How do you get a protein to hold on to a surface where greasy side chains lie right beside charged ones? A binder has to cover the hydrocarbon, yet offer a partner to every charge it takes out of water. That is the problem posed by our target, a response regulatory domain-containing protein from Leptospira, and our binder is a nanobody.

Here is the target sequence: MNFWLIDDDTIYIMIAKRFLAKDGRTKKLRDFQDGEVALKQLQTLSTNSEELPDAILLDINMPFMDGWQFLDEFKKIQGGLAKKITIFMVSSSVDERDIVKANSFPEVKGYLSKPLTQDHIQRLYNDLT

And here is the starting nanobody: EVQLVESGGGLVQPGGSLRLSCAASGFSIRNDNMHWVRQAPGKGLEWIGRISFEGSTDYAPSLKSLVTISRDNSKNTLYLQMNSLRAEDTATYYCVRLIVIGGSYWNAHWGQGTTVTVSS

Computed backbone of the complex, before any changes:
């Protein structure tokens, strides 16, 4: 599976890539610190299912374009992509209202609080397979 | 299979009252935090409130004098009582089961919704 990490926290990205890379089912990893750059890349790769992600770990709290704004823009372009992309929201917040809101998006399969754990990797794959 | 089925929606006059039901199957509602949310036509999602597995309730401040969440564990059914209904309460109403796994991974199950229309 191909994963994209969209998060301005470079420490979280480093840890998340390490945990994902340990799993033999992980094929390609990319990271983005800017949601607009990630959206532009999705459109550039729109017909390239080999390079498109199967799943995105999307941080809520980012400068310029937050995770909610990313989701709103993603909805507009997802129908033109060569494959279905699953989103997992990531946050320091455990506010159940935010968790319910995240899970109201059809593309969102789960919500993870920081920090990332090895158990999170198992649950990501369970929800993807 | 987990299922949540809302019912009790319909047309109601301003100032009226309505009780919505959410029949659950595939799990026991006594074990989970349960939520009511609504979405008015063309609007974003609005959180109404929750009942915890322990039975405590919490409501959106703007709605807490107008709504009551309850459950009947023997019928595995969640309820939303709404009073003094206004045109702005016109929405599709959803019950939501929130699931936490390992304390830090969340999932949710949603019903299909029931529509309430408040019109004179």
């Amino acid at each position: 599976m191909n994963f994209w990490l969209i998060d301005d926290d470079t420490i979280y990205i480093m840890i998340a890539k390490r945990f994902l890379a340990k799993d033999g089912r992980t094929k390609k990893l990319r990271d983005f610190q800017d949601g607009e750059v990630a959206l532009k890349q999705l459109q550039t790769l729109s017909t390239n299912s080999e390079e498109l992600p199967d799943a995105i770990l999307l941080d809520i709290n980012m400068p310029f374009m937050d995770g909610w704004q990313f989701l709103d823009e993603f909805k507009k372009i997802q129908g033109g992509l060569a494959k279905k992309i699953t989103i997992f929201m990531v946050s320091s917040s455990v506010d159940e209202r935010d968790i319910v809101k995240a899970n109201s998006f059809p593309e969102v399969k789960g919500y993870l609080s920081k920090p990332l754990t090895q158990d999170h990797i198992q649950r990501l794959y369970n929800d993807l397979t | 299979e987990v299922q949540l089925v809302e019912s009790g929606g319909g047309l109601v006059q301003p100032g009226g009252s309505l009780r919505l039901s959410c029949a659950a199957s595939g799990f026991s509602i006594r074990n989970d935090n349960m939520h009511w949310v609504r979405q008015a036509p063309g609007k974003g999602l609005e959180w109404i409130g929750r009942i915890s597995f322990e039975g405590s309730t919490d409501y959106a401040p703007s709605l807490k004098s107008l709504v009551t969440i309850s459950r009947d564990n023997s019928k595995n059914t969640l309820y939303l009582q709404m009073n003094s209904l206004r045109a702005e309460d016109t929405a599709t109403y959803y019950c939501v089961r929130l699931i936490v796994i390992g304390g830090s991974y969340w999932n949710a199950h949603w019903g299909q919704g029931t529509t309430v229309t408040v019109s004179s």

Residues are numbered sequentially along each chain, with no antibody scheme. Every structure and outcome you will see is computed, and none is confirmed by experiment. Each step alters the best design so far, which I call the parent sequence.

## Step 1: p.Ala108Ser

In predicted binding, p.Ala108Ser makes the nanobody far inferior to the parent sequence. This CDR3 alanine rests against target Asn103, and with serine no reliable complex emerges. Perhaps a hydroxyl is costly to bury here.

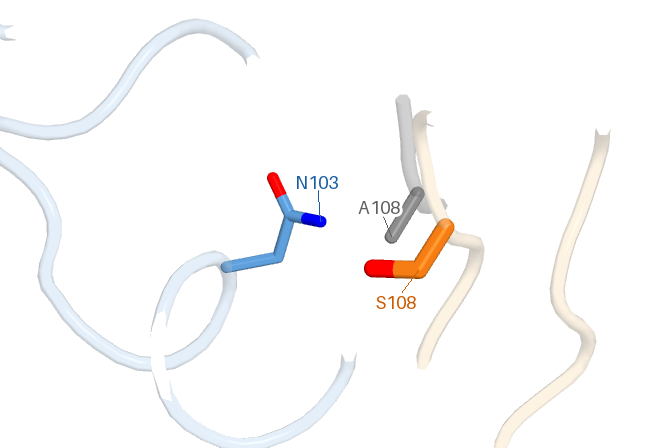
Here is p.Ala108Ser beside target Asn103, with the old side chain gray, the new one orange and the target blue. Only one of the repeated predictions is pictured each time, with dashes for its possible hydrogen bonds; the text counts only contacts that most of the models share.

## Step 2: p.Arg50Ile, p.Leu98Asp, p.Ala108Gly

With p.Arg50Ile, p.Leu98Asp and p.Ala108Gly, the modeled interaction is severely undermined. In the parent, CDR2 Arg50 forms a salt bridge with target Glu96, while CDR3 Leu98 lies against target Glu96, Ile99 and Val100. Removing a positive charge and adding a negative one near that glutamate could explain why the variant finds no convincing fit, though we cannot separate the three replacements.

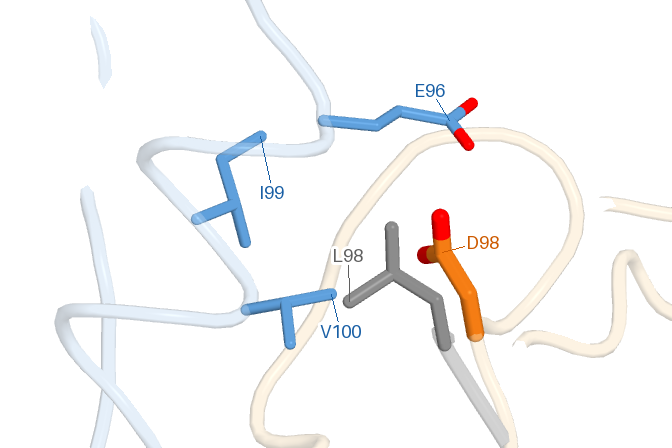
We see p.Leu98Asp laid onto the parent's pose, near target Glu96, Ile99 and Val100.

## Step 3: p.Ala108Met

What is modeled here is p.Ala108Met, and it appears to impair binding greatly. The nanobody loses its defined placement, possibly because methionine is too long for the space beside target Asn103. So neither a small polar group nor a large greasy one stands in for alanine.

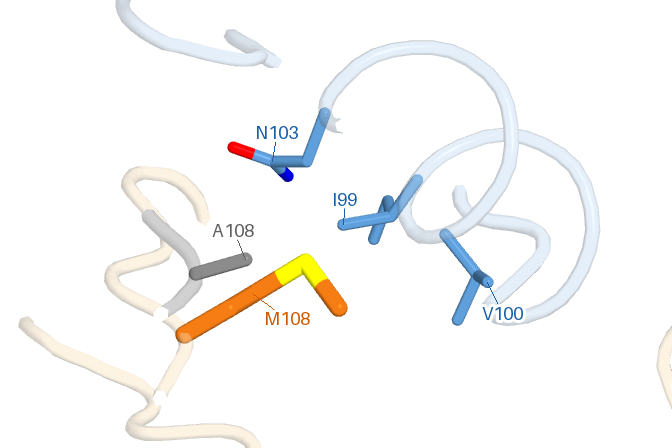
This is p.Ala108Met with target Ile99, Val100 and Asn103.

## Step 4: p.Asn33Arg

Once p.Asn33Arg is made, the predicted interaction is badly weakened. Asn33, in CDR1, hydrogen bonds to target Glu96. You might expect arginine to suit an acid, yet no credible complex forms. The binder's His35 and Arg50 already engage that glutamate, so another long cation may crowd them.

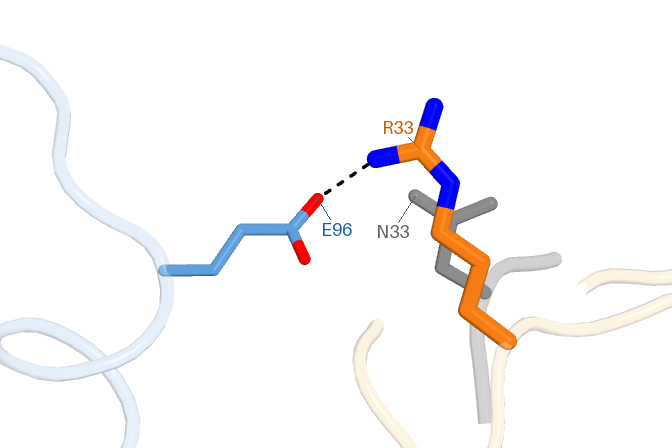
Here p.Asn33Arg appears with target Glu96.

## Step 5: p.Tyr105Lys

The p.Tyr105Lys variant is predicted to perform far worse than the parent sequence. This CDR3 tyrosine nestles against target Phe88, Leu112, His120 and Arg123 and hydrogen bonds to target Asp127. Lysine leaves the docking uncertain, presumably because a thin, charged chain cannot replace a broad ring.

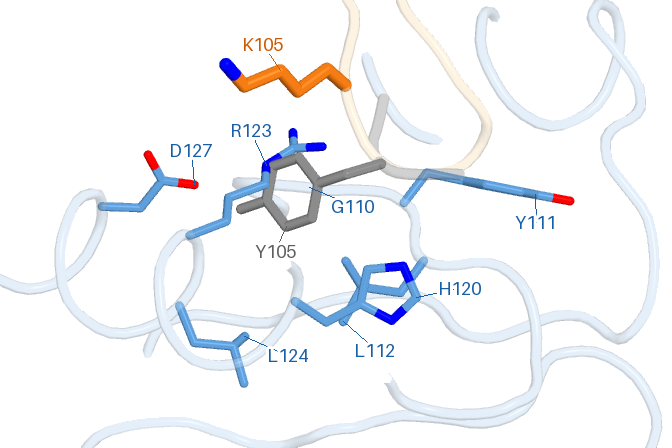
Around p.Tyr105Lys we see target residues including Leu112, His120, Arg123 and Asp127.

## Step 6: p.Asn33Tyr, p.Leu98Asp, p.Tyr105Phe

Together, p.Asn33Tyr, p.Leu98Asp and p.Tyr105Phe are expected to make a much poorer binder. There is no dependable structure to read. Bulk and negative charge arrive near target Glu96, and the hydroxyl that reaches target Asp127 disappears; any of these could contribute.

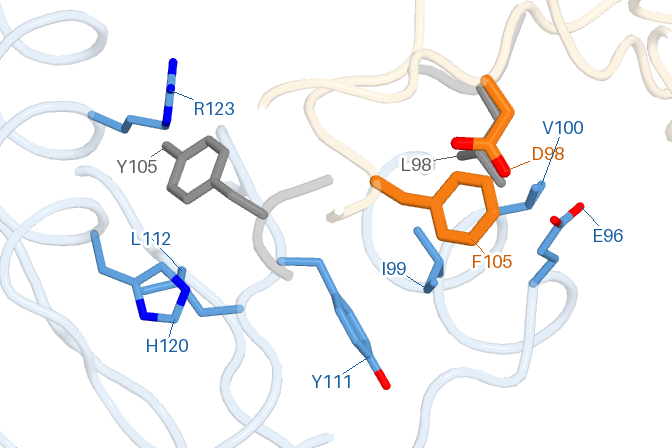
Here p.Tyr105Phe and p.Leu98Asp are overlaid on the parent's pose, with target Glu96, Ile99, Leu112 and Arg123.

## Step 7: p.Asn33Ser

With p.Asn33Ser, the computed interaction is essentially undisturbed. Serine keeps the hydrogen bond to target Glu96, suggesting that a short polar side chain is enough. Framework Leu45 also picks up a contact with the target's Ser104, but we keep the starting parent.

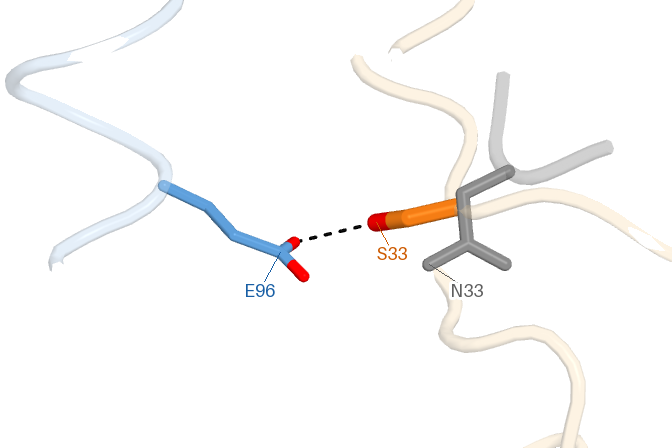
This is p.Asn33Ser next to target Glu96.

## Step 8: p.Leu98Arg, p.Ile101Leu, p.Ser104Asp

Now we model p.Leu98Arg, p.Ile101Leu and p.Ser104Asp, and binding appears to suffer heavily. In the parent's CDR3, Ile101 leans on target Arg123, while Ser104 pairs backbones with target Ser113 and hydrogen bonds to target His120. The variant has no settled position, perhaps because two new charges land in closely fitted places.

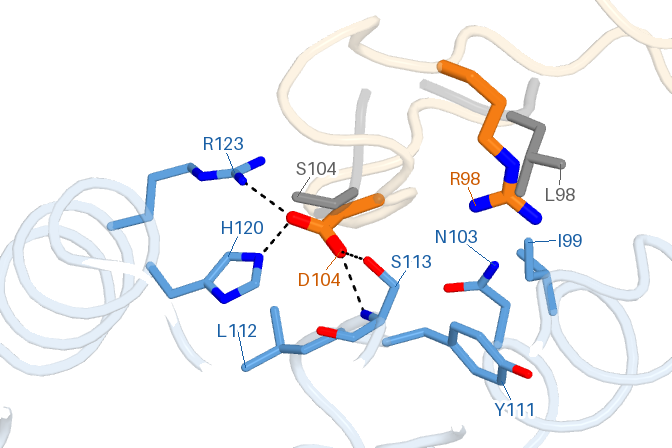
We see p.Ser104Asp and p.Leu98Arg with target Ile99, Asn103, Ser113 and His120.

## Step 9: p.Asp32Tyr, p.Asn33Ser, p.Leu98Val

Once p.Asp32Tyr, p.Asn33Ser and p.Leu98Val are made, the predicted interaction is strengthened. CDR1 position 32 makes no steady target contact before or after, and Ser33 keeps the bond to target Glu96. The shorter Val98 still touches target Glu96 and Ile99 but lets go of Val100.

Elsewhere in CDR3, Asn107 gains hydrogen bonds to target Asn103 and the backbone of target Lys109, while Tyr105 loses its packing against target His120. These contacts do not tell us which replacement helps. All three enter the new parent sequence.

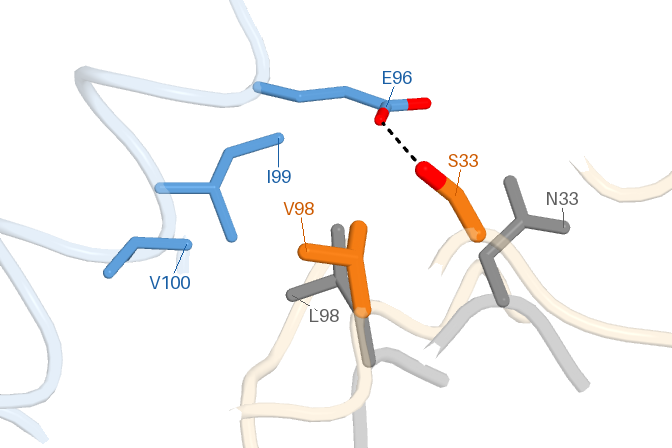
Here are p.Leu98Val and p.Asn33Ser with target Glu96, Ile99 and Val100.

## Step 10: p.Arg50Leu, p.Asn107Arg, p.Ala108Ser

The variant with p.Arg50Leu, p.Asn107Arg and p.Ala108Ser fares far worse in prediction than its parent. It cannot be placed reliably. It gives up the salt bridge to target Glu96, replaces the newly bonded asparagine and repeats a serine that is harmful alone, so we have several suspects.

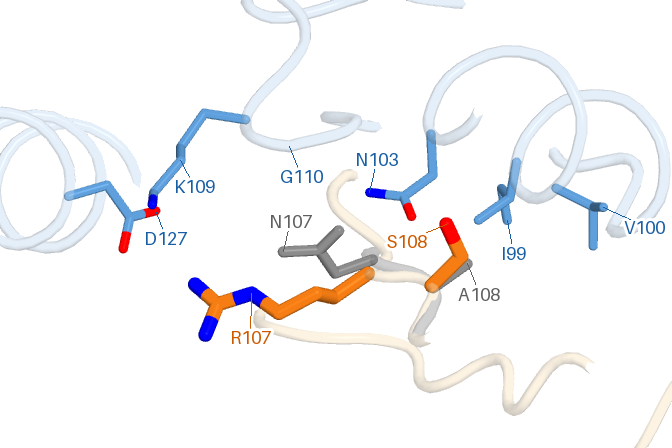
On the parent's pose, p.Asn107Arg and p.Ala108Ser are drawn with target Val100, Asn103, Lys109 and Asp127.

## Step 11: p.Ser104Gly

In modeled binding, p.Ser104Gly makes the nanobody inferior to the parent sequence. Glycine keeps the backbone pairing with target Ser113 but loses this position's bonds to target His120. The binder's Gly103 backbone reaches that histidine instead, apparently without making up for the missing hydroxyl or the added flexibility.

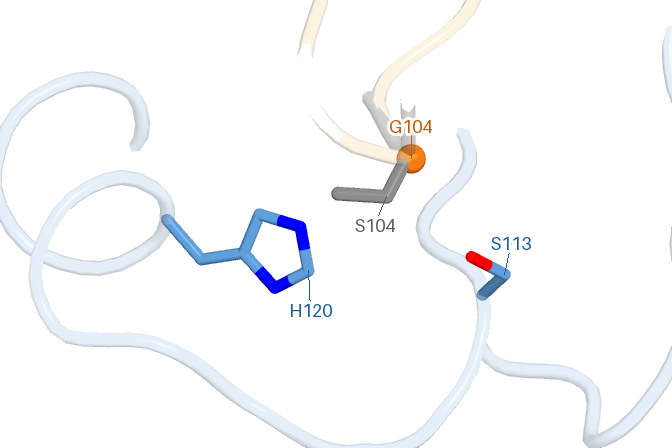
This is p.Ser104Gly with target Ser113 and His120.

## Step 12: p.Gly102Pro

Due to p.Gly102Pro, the predicted interaction is sharply undermined. This CDR3 glycine only grazes target Arg123, so contacts hardly explain why the complex becomes uncertain. Proline restricts the backbone, which may not suit the loop in this particular parent.

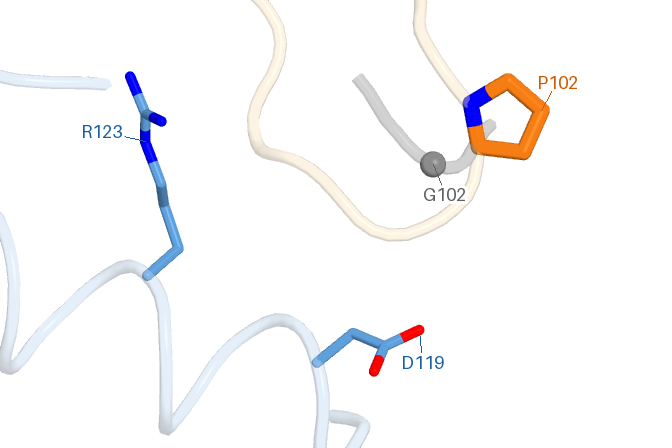
Here p.Gly102Pro appears with target Asp119 and Arg123.

## Step 13: p.Val98Lys, p.Ile101Trp, p.Ala108Ser

What is modeled next is p.Val98Lys with p.Ile101Trp and p.Ala108Ser, and binding appears greatly impaired. No trustworthy arrangement emerges. Lysine brings charge toward target Ile99 and tryptophan brings bulk toward target Arg123, but the serine might be enough to explain the loss.

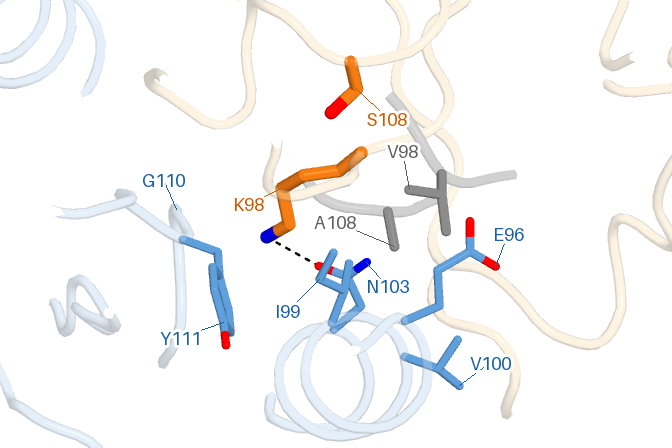
We see p.Val98Lys and p.Ala108Ser with target Glu96, Ile99, Val100 and Asn103.

## Step 14: p.His35Asn, p.Ser104His, p.Tyr105Met

Once p.His35Asn, p.Ser104His and p.Tyr105Met are made, the computed interaction is much weaker. In CDR1, Asn35 preserves histidine's hydrogen bond to target Glu96 but not its packing against that residue and target Val100. Binder His104 lacks serine's side-chain bond to target His120, and Met105 retains much of tyrosine's packing but loses the bond to target Asp127.

New hydrogen bonds, from Gly102 to target Arg123 and from framework Trp110 to target Asn103, do not seem to compensate.

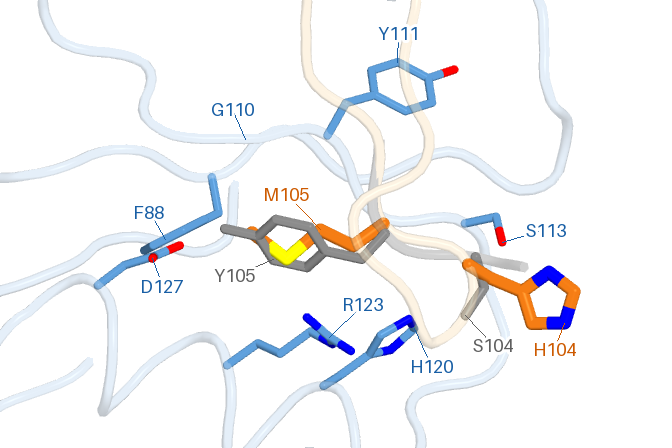
Here are p.Tyr105Met and p.Ser104His among target Phe88, Ser113, His120, Arg123 and Asp127.

## Step 15: p.Asn107Gln

Against the target, the p.Asn107Gln variant is predicted to perform better than the parent sequence. Curiously, the hydrogen bonds to target Asn103 and Lys109 go, and glutamine only brushes target Ile99, Lys109, Gly110 and Asp127. Meanwhile the binder's Ala108 settles against target Ile99. The longer amide may let the loop sit more comfortably, though the contacts offer only a partial explanation. We carry Gln107 forward.

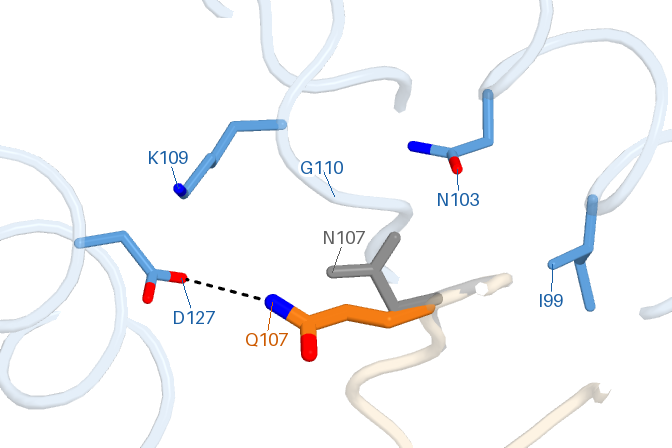
This is p.Asn107Gln with target Ile99, Asn103, Lys109, Gly110 and Asp127.

## Step 16: p.Val98Leu

In expected binding, p.Val98Leu leaves the nanobody on par with the parent sequence. Leucine regains contact with target Val100, while Ala108 loses its contact with target Ile99, which looks like an even trade. Either aliphatic residue serves, and valine stays.

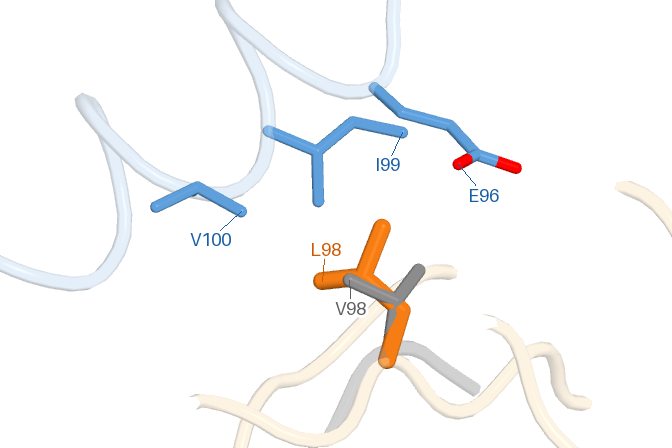
Here p.Val98Leu is drawn with target Glu96, Ile99 and Val100.

## Step 17: p.Trp106Tyr

Due to p.Trp106Tyr, the modeled interaction is reinforced. Both CDR3 residues lie against target Val94, Ile99 and Tyr111 and pair backbones with that tyrosine. Elsewhere, the binder's Ser104 actually loses a backbone hydrogen bond to target Ser113. The smaller ring may fit more easily, but the contacts do not account for the gain. Tyr106 joins the parent sequence.

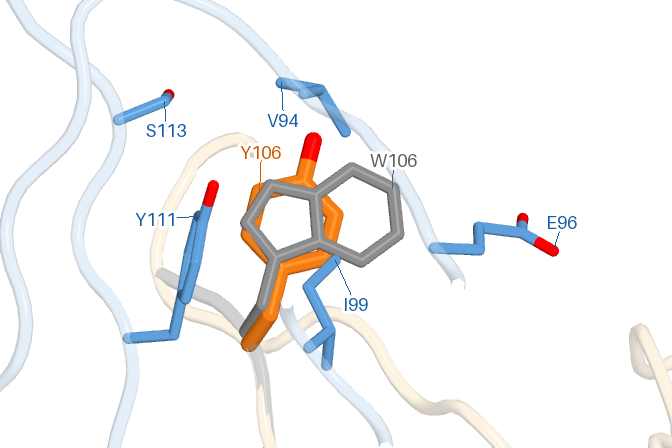
We see p.Trp106Tyr with target Val94, Glu96, Ile99, Tyr111 and Ser113.

## Step 18: p.Asn31Asp, p.Ile101Tyr, p.Gly102Pro

Here we model p.Asn31Asp, p.Ile101Tyr and p.Gly102Pro, and binding appears about unchanged, so the parent stays. CDR1 position 31 still has no steady target contact. Tyr101 takes over the packing against target Arg123, which Pro102 merely skims. The Gly103 backbone gains a bond to target His120 as the binder's Ser104 loses one, and Val98 slips off target Ile99.

Notice that the proline so damaging in step 12 is tolerated here, which suggests that its effect depends on the surrounding sequence.

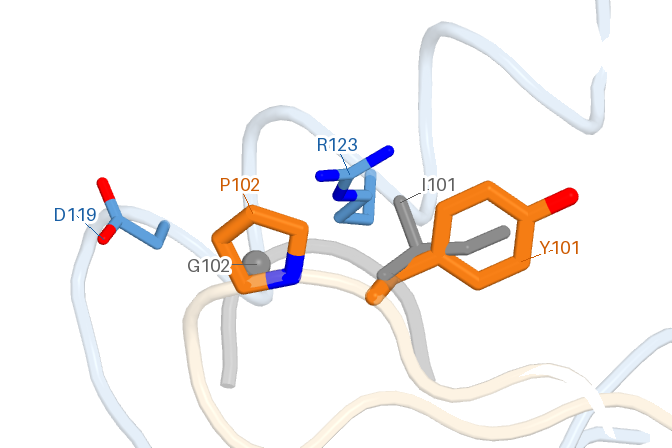
Here are p.Ile101Tyr and p.Gly102Pro with target Asp119 and Arg123.

## What this target asks of a binder

The best design overall comes from step 17. It carries p.Asp32Tyr, p.Asn33Ser, p.Leu98Val, p.Trp106Tyr and p.Asn107Gln, and is predicted to bind far better than the start, through a confidently modeled interface.

Here is its sequence: EVQLVESGGGLVQPGGSLRLSCAASGFSIRNYSMHWVRQAPGKGLEWIGRISFEGSTDYAPSLKSLVTISRDNSKNTLYLQMNSLRAEDTATYYCVRVIVIGGSYYQAHWGQGTTVTVSS

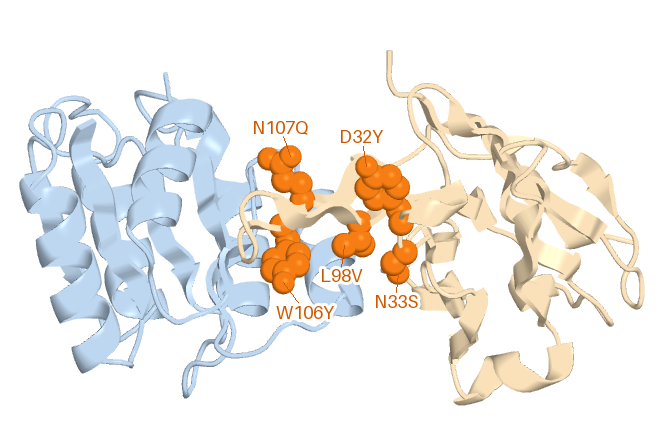
The whole complex shows the target in pale blue and the binder in pale orange, with side chains changed from the start as orange spheres.

So what do the predictions favor? Around target Glu96, they favor a cluster of binder partners: a short hydrogen-bonding residue at 33, histidine at 35 and the salt bridge from Arg50, though the last two are never replaced alone. Over target Ile99 and Val100, they favor valine or leucine at binder position 98 and a small alanine at 108, with framework Trp47 and Trp110 resting on the same helix.

Along CDR3, they favor Ser104 linking target Ser113 and His120, and Tyr105 covering target Phe88 and Leu112 while bonding to Asp127. Tyrosine is preferred to tryptophan at 106, and glutamine to asparagine at 107, where the final model shows a hydrogen bond to the backbone of target Lys109.

They argue against arginine at binder position 33, glycine at 104, lysine at 105, and serine or methionine at 108. Charge at 98 looks unfavorable too, though we see it only in combinations, and proline at 102 is a risk that depends on context. The favored binder gives the target's exposed acids polar partners and covers the hydrocarbon between them with uncharged side chains of closely matched size.